# Side-chain changes in a nanobody designed against 4-carboxymuconolactone decarboxylase

The target is a 4-carboxymuconolactone decarboxylase protein from Pseudomonadota, or possibly one domain of it.

Target sequence: MQGRSRCATGVRAGRDGCSPQPELPMSDQPTVARKAFGHIAPALAAYTDDILFGEVWQRPGLSPRDRSLITVASLIALYRTNELPFHLKKALENGIGRDELIEVITHLAFYSGWPTANTALTIAQRVFDEASA

Starting nanobody, numbered sequentially along the chain: QVQLVESGGGLVQAGGSLRLSCTASGRTFFIYAMAWFRQAPGKEREFLATVITFDGATYYMDSVKGRFTISRDKGKNTVYLQMDSLKPEDTAVYYCTAVNFDPNGEEYWGQGTQVTVSS

In silico complex, binder last:
């Protein structure tokens, strides 16, 4: 097979019938996950940058604002405190105001528990302080 | 802006040890990972090890696993690279890096510190 797309070992594009891999322009794709852990987990980093942020977050069925609201709410409720600062900052960039994020936290105290909401509030205050500085 | 300052490089005989350090200052809250790279003359830059700041998880390239240890002092925003059983092929400039994990995240690099391993 000549001129075929490239496959992994045992499945080959171009030479042995593998399907072509789509090629996305690298200049249009986020690189945050690649910078953070691409050297360790290149597939996970590529899926995070290209699929999660480059495709899922770009789907028209929810606005970027709405995607940030549900993501922040999920991280708060599941107590994913390590990922919460990233998504609070992304929510601000997607047009969600600080008062709205405080309202989300307040709301979730009644559904996800008071200690969870207090932790989210502490993290949010640090994110807001860093954004104003 | 994050600033990184490396120290601890120098000349060492094969089989010896060195400990590099790197201190981050500035807007450090969003730093997700700190890492060590090296670059020998005429070679491409090579990733060595990283530490994830929020849980301390560490990852190493196979070529240095068992010889190099990355660690972090949370209170000082300092990452270390303990290098044991050094070989002449470890001779390089060693760079500390930091990566913000935020939507507009940047990658920060120190100035580098020279490590020379003599035969």
């Amino acid at each position: 097979m000549q001129g075929r797309s490239r496959c992994a070992t045992g499945v080959r594009a171009g030479r042995d019938g593998c399907s072509p891999q789509p090629e996305l322009p690298m200049s249009d794709q986020p690189t945050v996950a690649r910078k953070a852990f691409g050297h360790i987990a290149p597939a996970l980093a590529a899926y995070t940058d290209d699929i999660l942020f480059g495709e899922v977050w770009q789907r028209p069925g929810l606005s970027p604002r709405d995607r940030s609201l549900i993501t922040v709410a999920s991280l708060i409720a599941l107590y994913r405190t390590n990922e919460l600062p990233f998504h609070l900052k992304k929510a601000l960039e997607n047009g969600i105001g600080r008062d709205e994020l405080i309202e989300v936290i307040t709301h979730l105290a009644f559904y996800s528990g008071w200690p969870t909401a207090n932790t989210a509030l502490t993290i949010a205050q640090r994110v807001f302080d860093e954004a104003s500085a | 802006q994050v600033q990184l300052v490396e120290s601890g490089g120098g000349l060492v005989q094969a089989g010896g040890s060195l400990r590099l350090s790197c201190t981050a200052s500035g807007r450090t809250f969003f730093i997700y990972a700190m890492a060590w790279f090296r670059q020998a003359p005429g070679k491409e830059r090579e990733f060595l090890a990283t530490v994830i700041t929020f849980d301390g998880a560490t990852y190493y390239m196979d070529s240095v696993k068992g010889r190099f240890t990355i660690s972090r002092d949370k209170g000082k925003n300092t990452v270390y690279l303990q290098m044991d059983s050094l070989k002449p092929e470890d001779t390089a400039v060693y760079y500390c890096t930091a990566v913000n994990f935020d939507p507009n995240g940047e990658e920060y690099w120190g100035q580098g510190t020279q490590v020379t391993v003599s035969s």

All structures and binding outcomes here are computed predictions, and none comes from an experiment.

## 1. F29S and D102Y

The binder's F29 in CDR1 becomes a small, polar serine, and its D102 in CDR3 becomes tyrosine. The starting design, the running best at the outset, has no reliable placement on the target, so neither residue has known partners. The variant underperforms in silico. It also lacks a dependable pose, leaving no contacts to explain why.

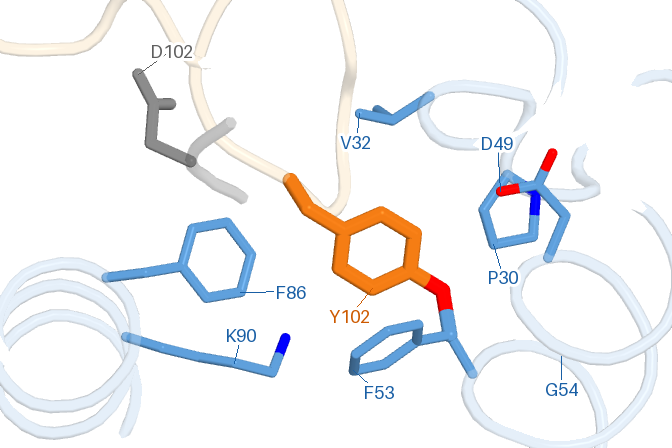
D102Y near target P30, V32, D49, F53 and F86, with the old side chain gray, the new one orange and target residues blue. The close-ups each come from a single predicted structure, whose polar contacts are dashed; the description keeps to bonds found in a majority of the models.

## 2. F30R and F54H

Two binder phenylalanines with no established contacts change: F30 in CDR1 to a positively charged arginine, and F54 in CDR2 to the more polar histidine. Predicted affinity falls. Lost hydrophobic surface could be responsible, but the pose is too uncertain to tell.

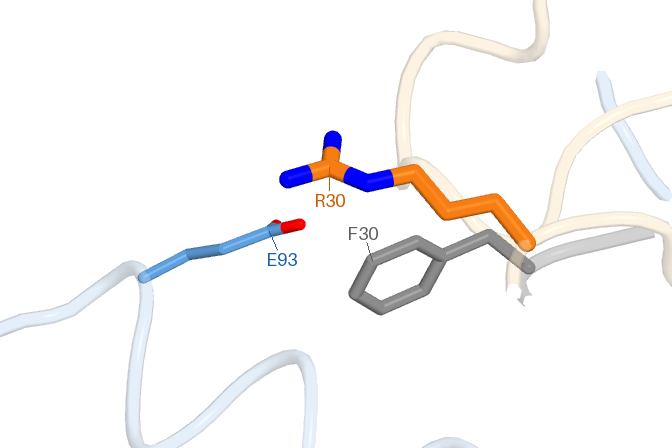
F30R beside target E93.

## 3. F101W and P103V

In the binder's CDR3, F101 grows into tryptophan and the rigid P103 gives way to valine. Neither has an assignable partner. The pair is predicted to be neutral. No clear binding mode emerges, and the starting design stays in place.

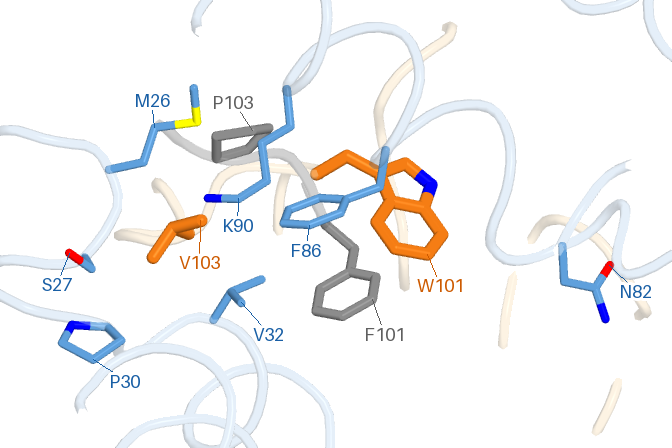
P103V and F101W with target residues including P30, V32, F86 and K90.

## 4. F29S, F101S and D102Y

This variant adds a CDR3 change, F101S, to the first pair, again at binder positions whose partners are unknown. The predicted effect is negative. Removing the ring next to Y102 does not rescue the pair, and the binder's placement remains unresolved.

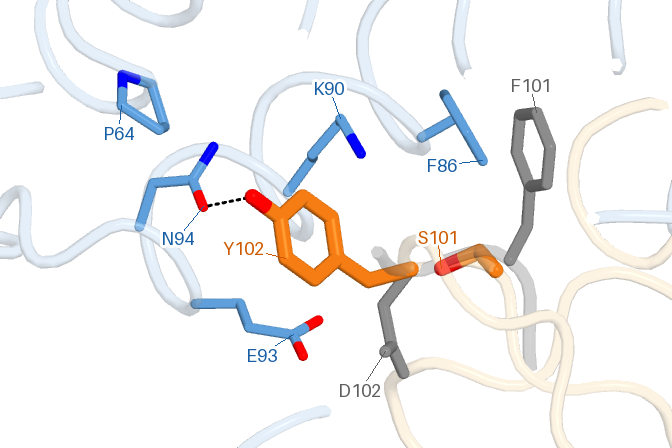
D102Y and F101S with target F86, K90, E93 and N94.

## 5. F29S and F30Y

Both changes lie in the binder's CDR1, where no contacts are defined: F29 loses its ring and F30 gains a hydroxyl. The modelled interaction gets weaker. With no trustworthy pose, the loss cannot be traced to either residue.

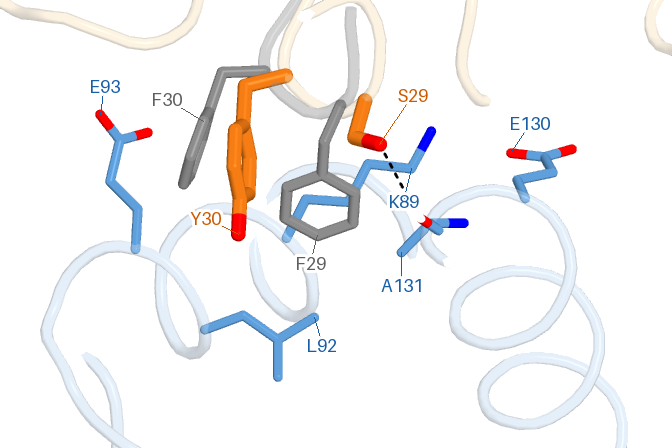
F30Y and F29S with target K89, L92, E93, E130 and A131.

## 6. T50L and N104S

The binder's T50 in CDR2 trades its hydroxyl for the hydrophobic bulk of leucine, while N104 in CDR3 shortens to serine. Their original partners are unknown. Together the changes are predicted to be deleterious, and the model offers no firm interface from which to read a cause.

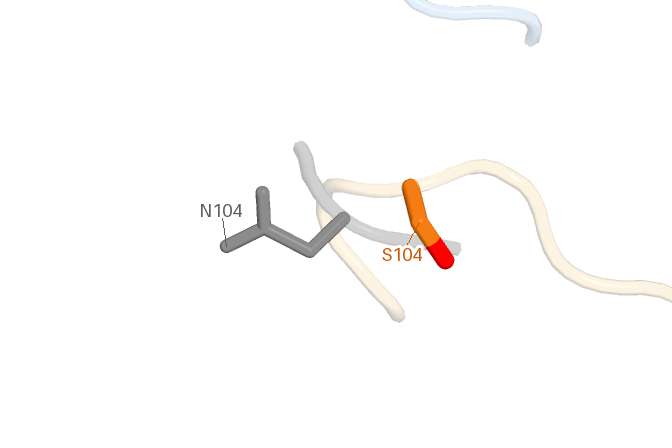
N104S, with no target residue close enough to be drawn.

## 7. F29S and F101L

F29S now accompanies a leucine at binder position 101, which keeps that CDR3 site hydrophobic without an aromatic ring. Neither phenylalanine has a known contact. In silico, the variant underperforms the running best. It is another unplaced design containing F29S, although that change has not been tested alone.

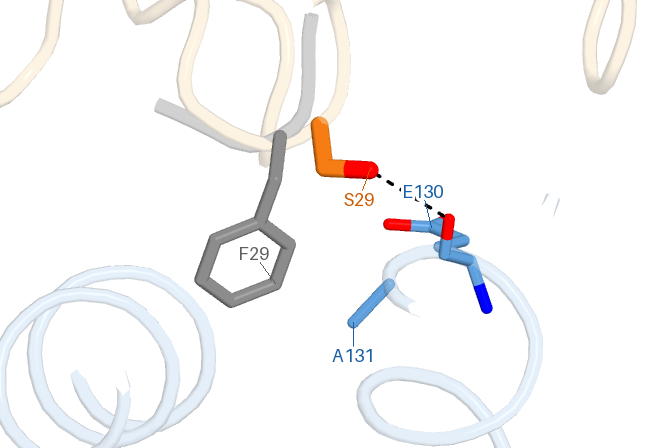
F29S beside target E130 and A131.

## 8. F29D and N104D

Aspartates replace the binder's F29 and N104, both without defined partners, adding negative charge to CDR1 and CDR3. Predicted affinity drops. Burying a carboxylate is costly unless it finds a complementary group, but the uncertain pose cannot show whether that applies here.

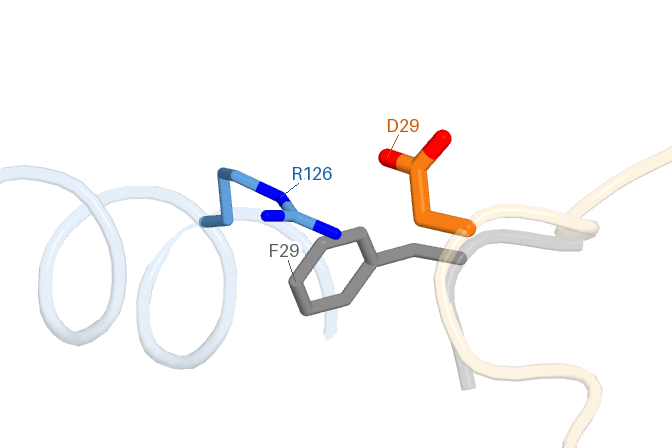
F29D beside target R126.

## 9. R27Y and F101S

The binder's R27 in CDR1 exchanges its charge for an aromatic ring, and F101 becomes serine. Contacts are undefined for both. The combination has a negative predicted effect. No credible pose appears to account for it, and the starting design is still the running best.

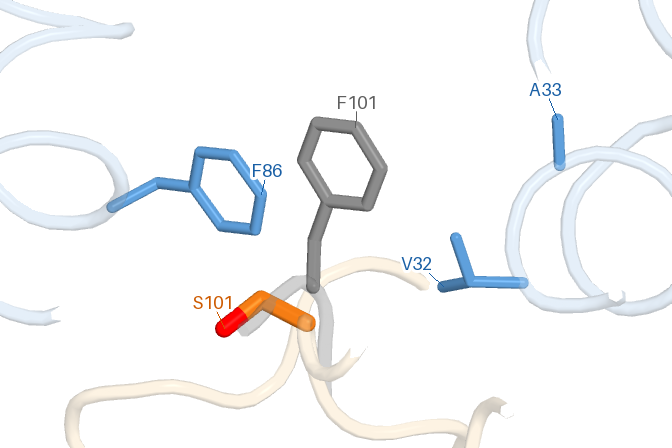
F101S with target V32, A33 and F86.

## 10. N100G and D102Y

D102Y is paired with removal of the side chain at N100, two places earlier in the binder's CDR3. Neither original residue has an identifiable partner. This variant outperforms the starting design in silico and becomes the running best.

A defined pose now appears. Binder Y102 rests against target P30, V32, F53 and F86, and forms hydrogen bonds with target D49 and the backbone of target A33. Tyrosine suits such a site, offering a ring to the hydrophobic residues and a hydroxyl to polar groups. Binder G100 only grazes target V32. Because D102Y does not help in variants 1 and 4, glycine may provide the room or flexibility needed to seat the ring. Those variants also carry F29S, however, so the credit cannot be divided.

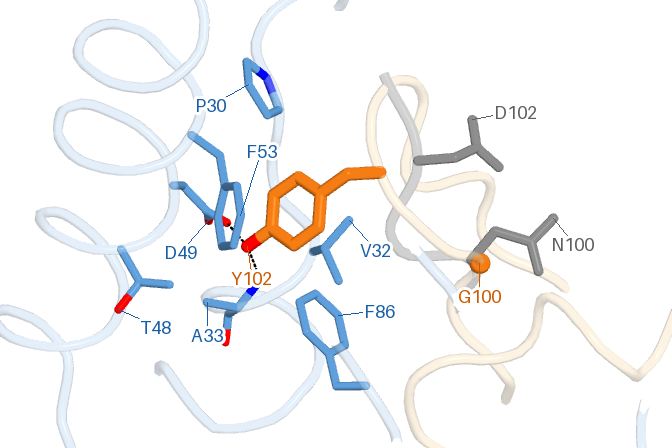
D102Y and N100G with target P30, V32, A33, D49, F53 and F86.

## 11. F29S and Y102R

Binder F29, which lies against target K89, E130 and A131, becomes serine. Binder Y102, nestled in the hydrophobic patch and hydrogen-bonded to target D49 and A33, becomes arginine. Predicted affinity falls sharply, and the pose is no longer reliable. Arginine could in principle pair with D49, but its charged, flexible side chain is probably a poor substitute for a ring among nonpolar residues. F29S may share the blame.

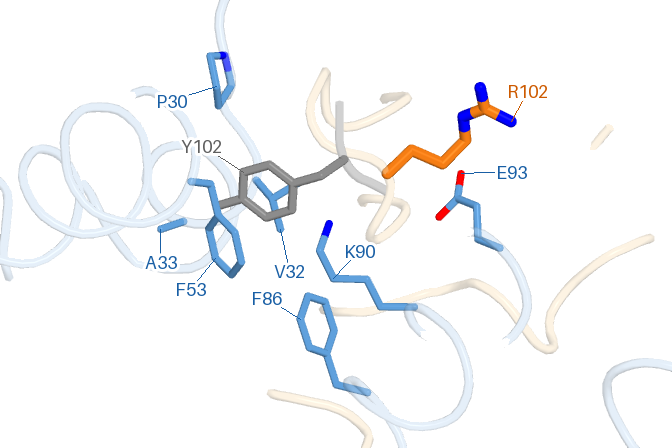
Y102R with target P30, V32, A33, F53, F86 and K90.

## 12. D55S and F101S

Binder D55 in CDR2 touches target N82 and sits close to the like charge of target E83. Binder F101 leans on target F86, K89 and K90. Both become serine. The modelled interaction gets much stronger, and both changes carry forward.

S55 keeps the contact with N82 while removing a likely repulsion from E83. S101 only brushes target V32 and F86, and the backbone of binder F29 gains a hydrogen bond to target K89. Charge relief is a plausible reason for the gain, and the smaller residue at 101 may let the loops settle. F101S also appears in the underperforming variants 4 and 9, so any benefit from it would depend on context.

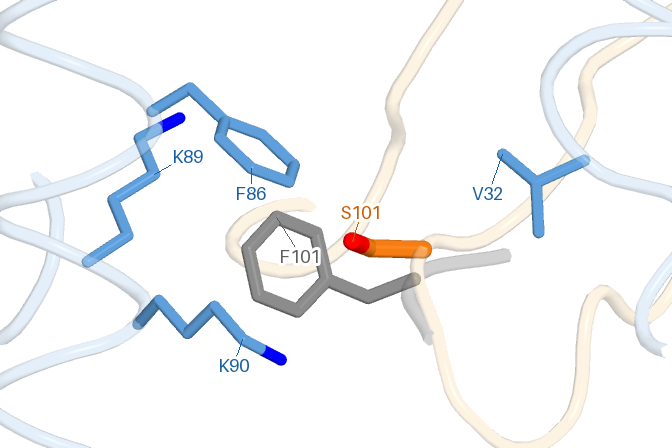
F101S with target V32, F86, K89 and K90.

## 13. F54L and Y59V

Two aromatic residues in the binder's CDR2 become smaller aliphatic ones. F54 packs against target E83 and F86, and Y59 against target F37 and I40. The pair is predicted to be strongly deleterious, and no dependable pose survives. Leucine and valine presumably lack the reach and flat faces needed to cover these surfaces, though either change could dominate.

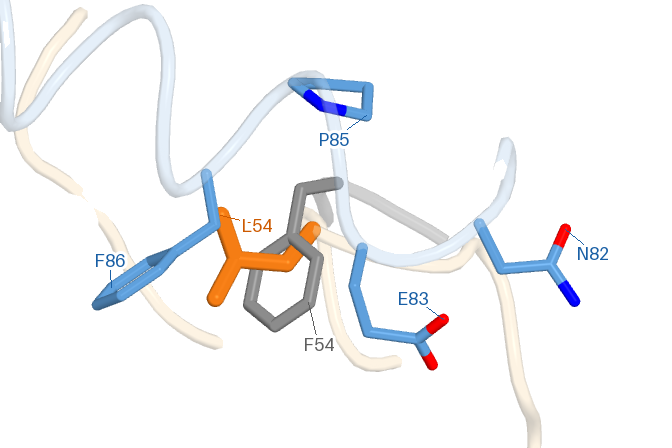
F54L with target N82, E83, P85 and F86.

## 14. G100T and Y102D

Binder G100, in light contact with target V32, gains a branched side chain. Binder Y102, which packs among target P30, V32, D49, F53 and F86 and hydrogen-bonds to D49, reverts to aspartate. The variant underperforms by a wide margin in silico and loses its defined placement. Aspartate would leave the hydrophobic patch uncovered and bring negative charge toward D49, while threonine may crowd or stiffen the loop.

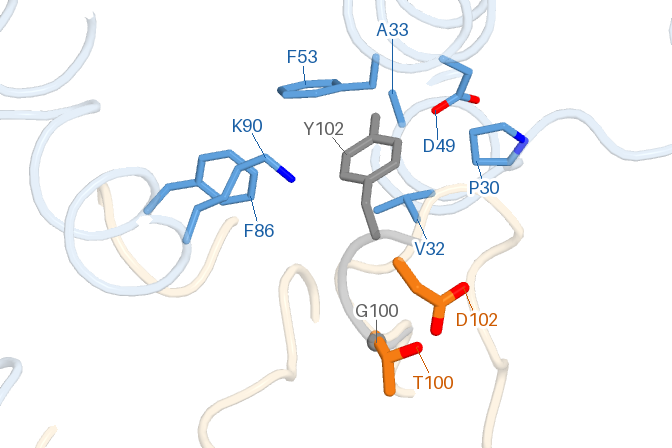
Y102D and G100T with target P30, V32, D49, F53 and F86.

## 15. F29S, F30S and I31L

Three consecutive residues change in the binder's CDR1. F29 lies against target K89, V127, E130 and A131, with a backbone hydrogen bond to K89. F30 touches target E93, and I31 has no persistent partner. Predicted affinity rises, making this variant the running best.

S29 preserves the backbone hydrogen bond, S30 skims K89, and L31 remains without a steady contact. Binder K76, in the framework, gains a salt bridge to target E130. Binder Y102 stops packing against target D49 but keeps its hydrogen bond there. Shedding the rings may open this charged edge of the site to K76. Since all earlier variants with F29S underperform in silico, the gain cannot be assigned to that change alone.

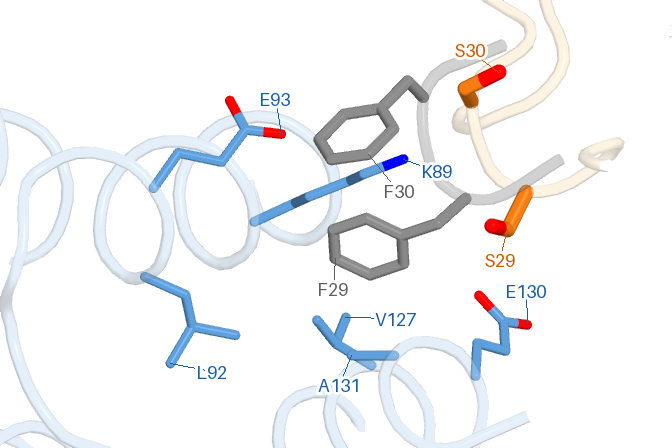
F29S and F30S with target K89, E93, V127, E130 and A131.

## 16. A33I, Y102I and P103L

Binder A33 in CDR1 fits against target A36, and binder P103 just reaches target P30. Binder Y102 covers target P30, V32, F53 and F86 and hydrogen-bonds to D49. All three become branched hydrophobic residues. The predicted effect is strongly negative, and the pose becomes uncertain. Isoleucine at 102 supplies neither ring nor hydroxyl. Extra bulk at 33 may also collide with A36, and losing proline may loosen CDR3.

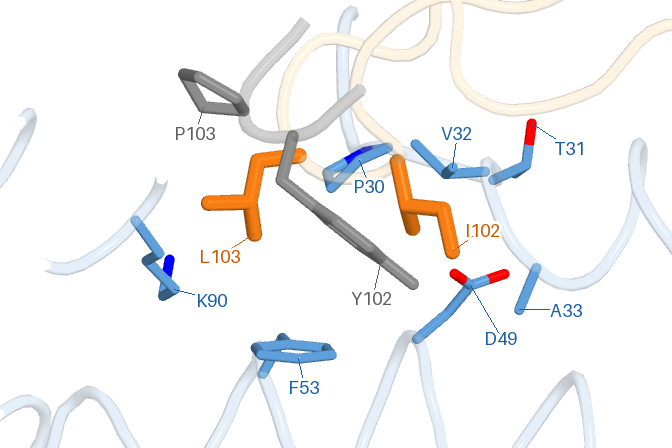
Y102I and P103L with target P30, V32, D49, F53 and K90.

## The resulting design

Variant 15 is the best overall, carrying F29S, F30S, I31L, D55S, N100G, F101S and D102Y. It far outperforms the starting design in silico, with a moderately confident predicted interface.

Final sequence: QVQLVESGGGLVQAGGSLRLSCTASGRTSSLYAMAWFRQAPGKEREFLATVITFSGATYYMDSVKGRFTISRDKGKNTVYLQMDSLKPEDTAVYYCTAVGSYPNGEEYWGQGTQVTVSS

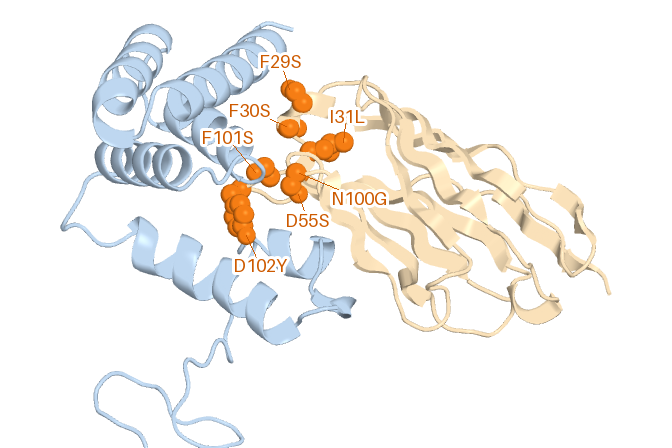
The whole final complex, with the target pale blue, the binder pale orange and side chains that differ from the start as orange spheres.

## What this target wants from a binder

The predictions favor aromatic residues over the target's hydrophobic surfaces. Binder Y102 covers target P30, V32, F53 and F86 while hydrogen-bonding to D49. Binder Y32 and F54 also meet target F86, and binder Y59 covers target F37 and I40.

Supporting contacts run along a helical stretch of the target. Binder A33 and T50 fit against target A36, with T50 hydrogen-bonding to its backbone. Binder V99, G105 and E107 meet target K35, and the binder's framework F37 and F47 lie against target H39.

Around these contacts, the predictions favor small side chains: glycine at binder position 100 and serines at 29, 30, 55 and 101. The backbone at 29 bonds to target K89, and binder K76 supplies a positive charge for target E130.

The predictions disfavor an acidic residue near target E83, charged or aliphatic replacements for binder Y102, and shrinking binder F54 and Y59 together. Every change is tested in combination, so these preferences are best applied as a set.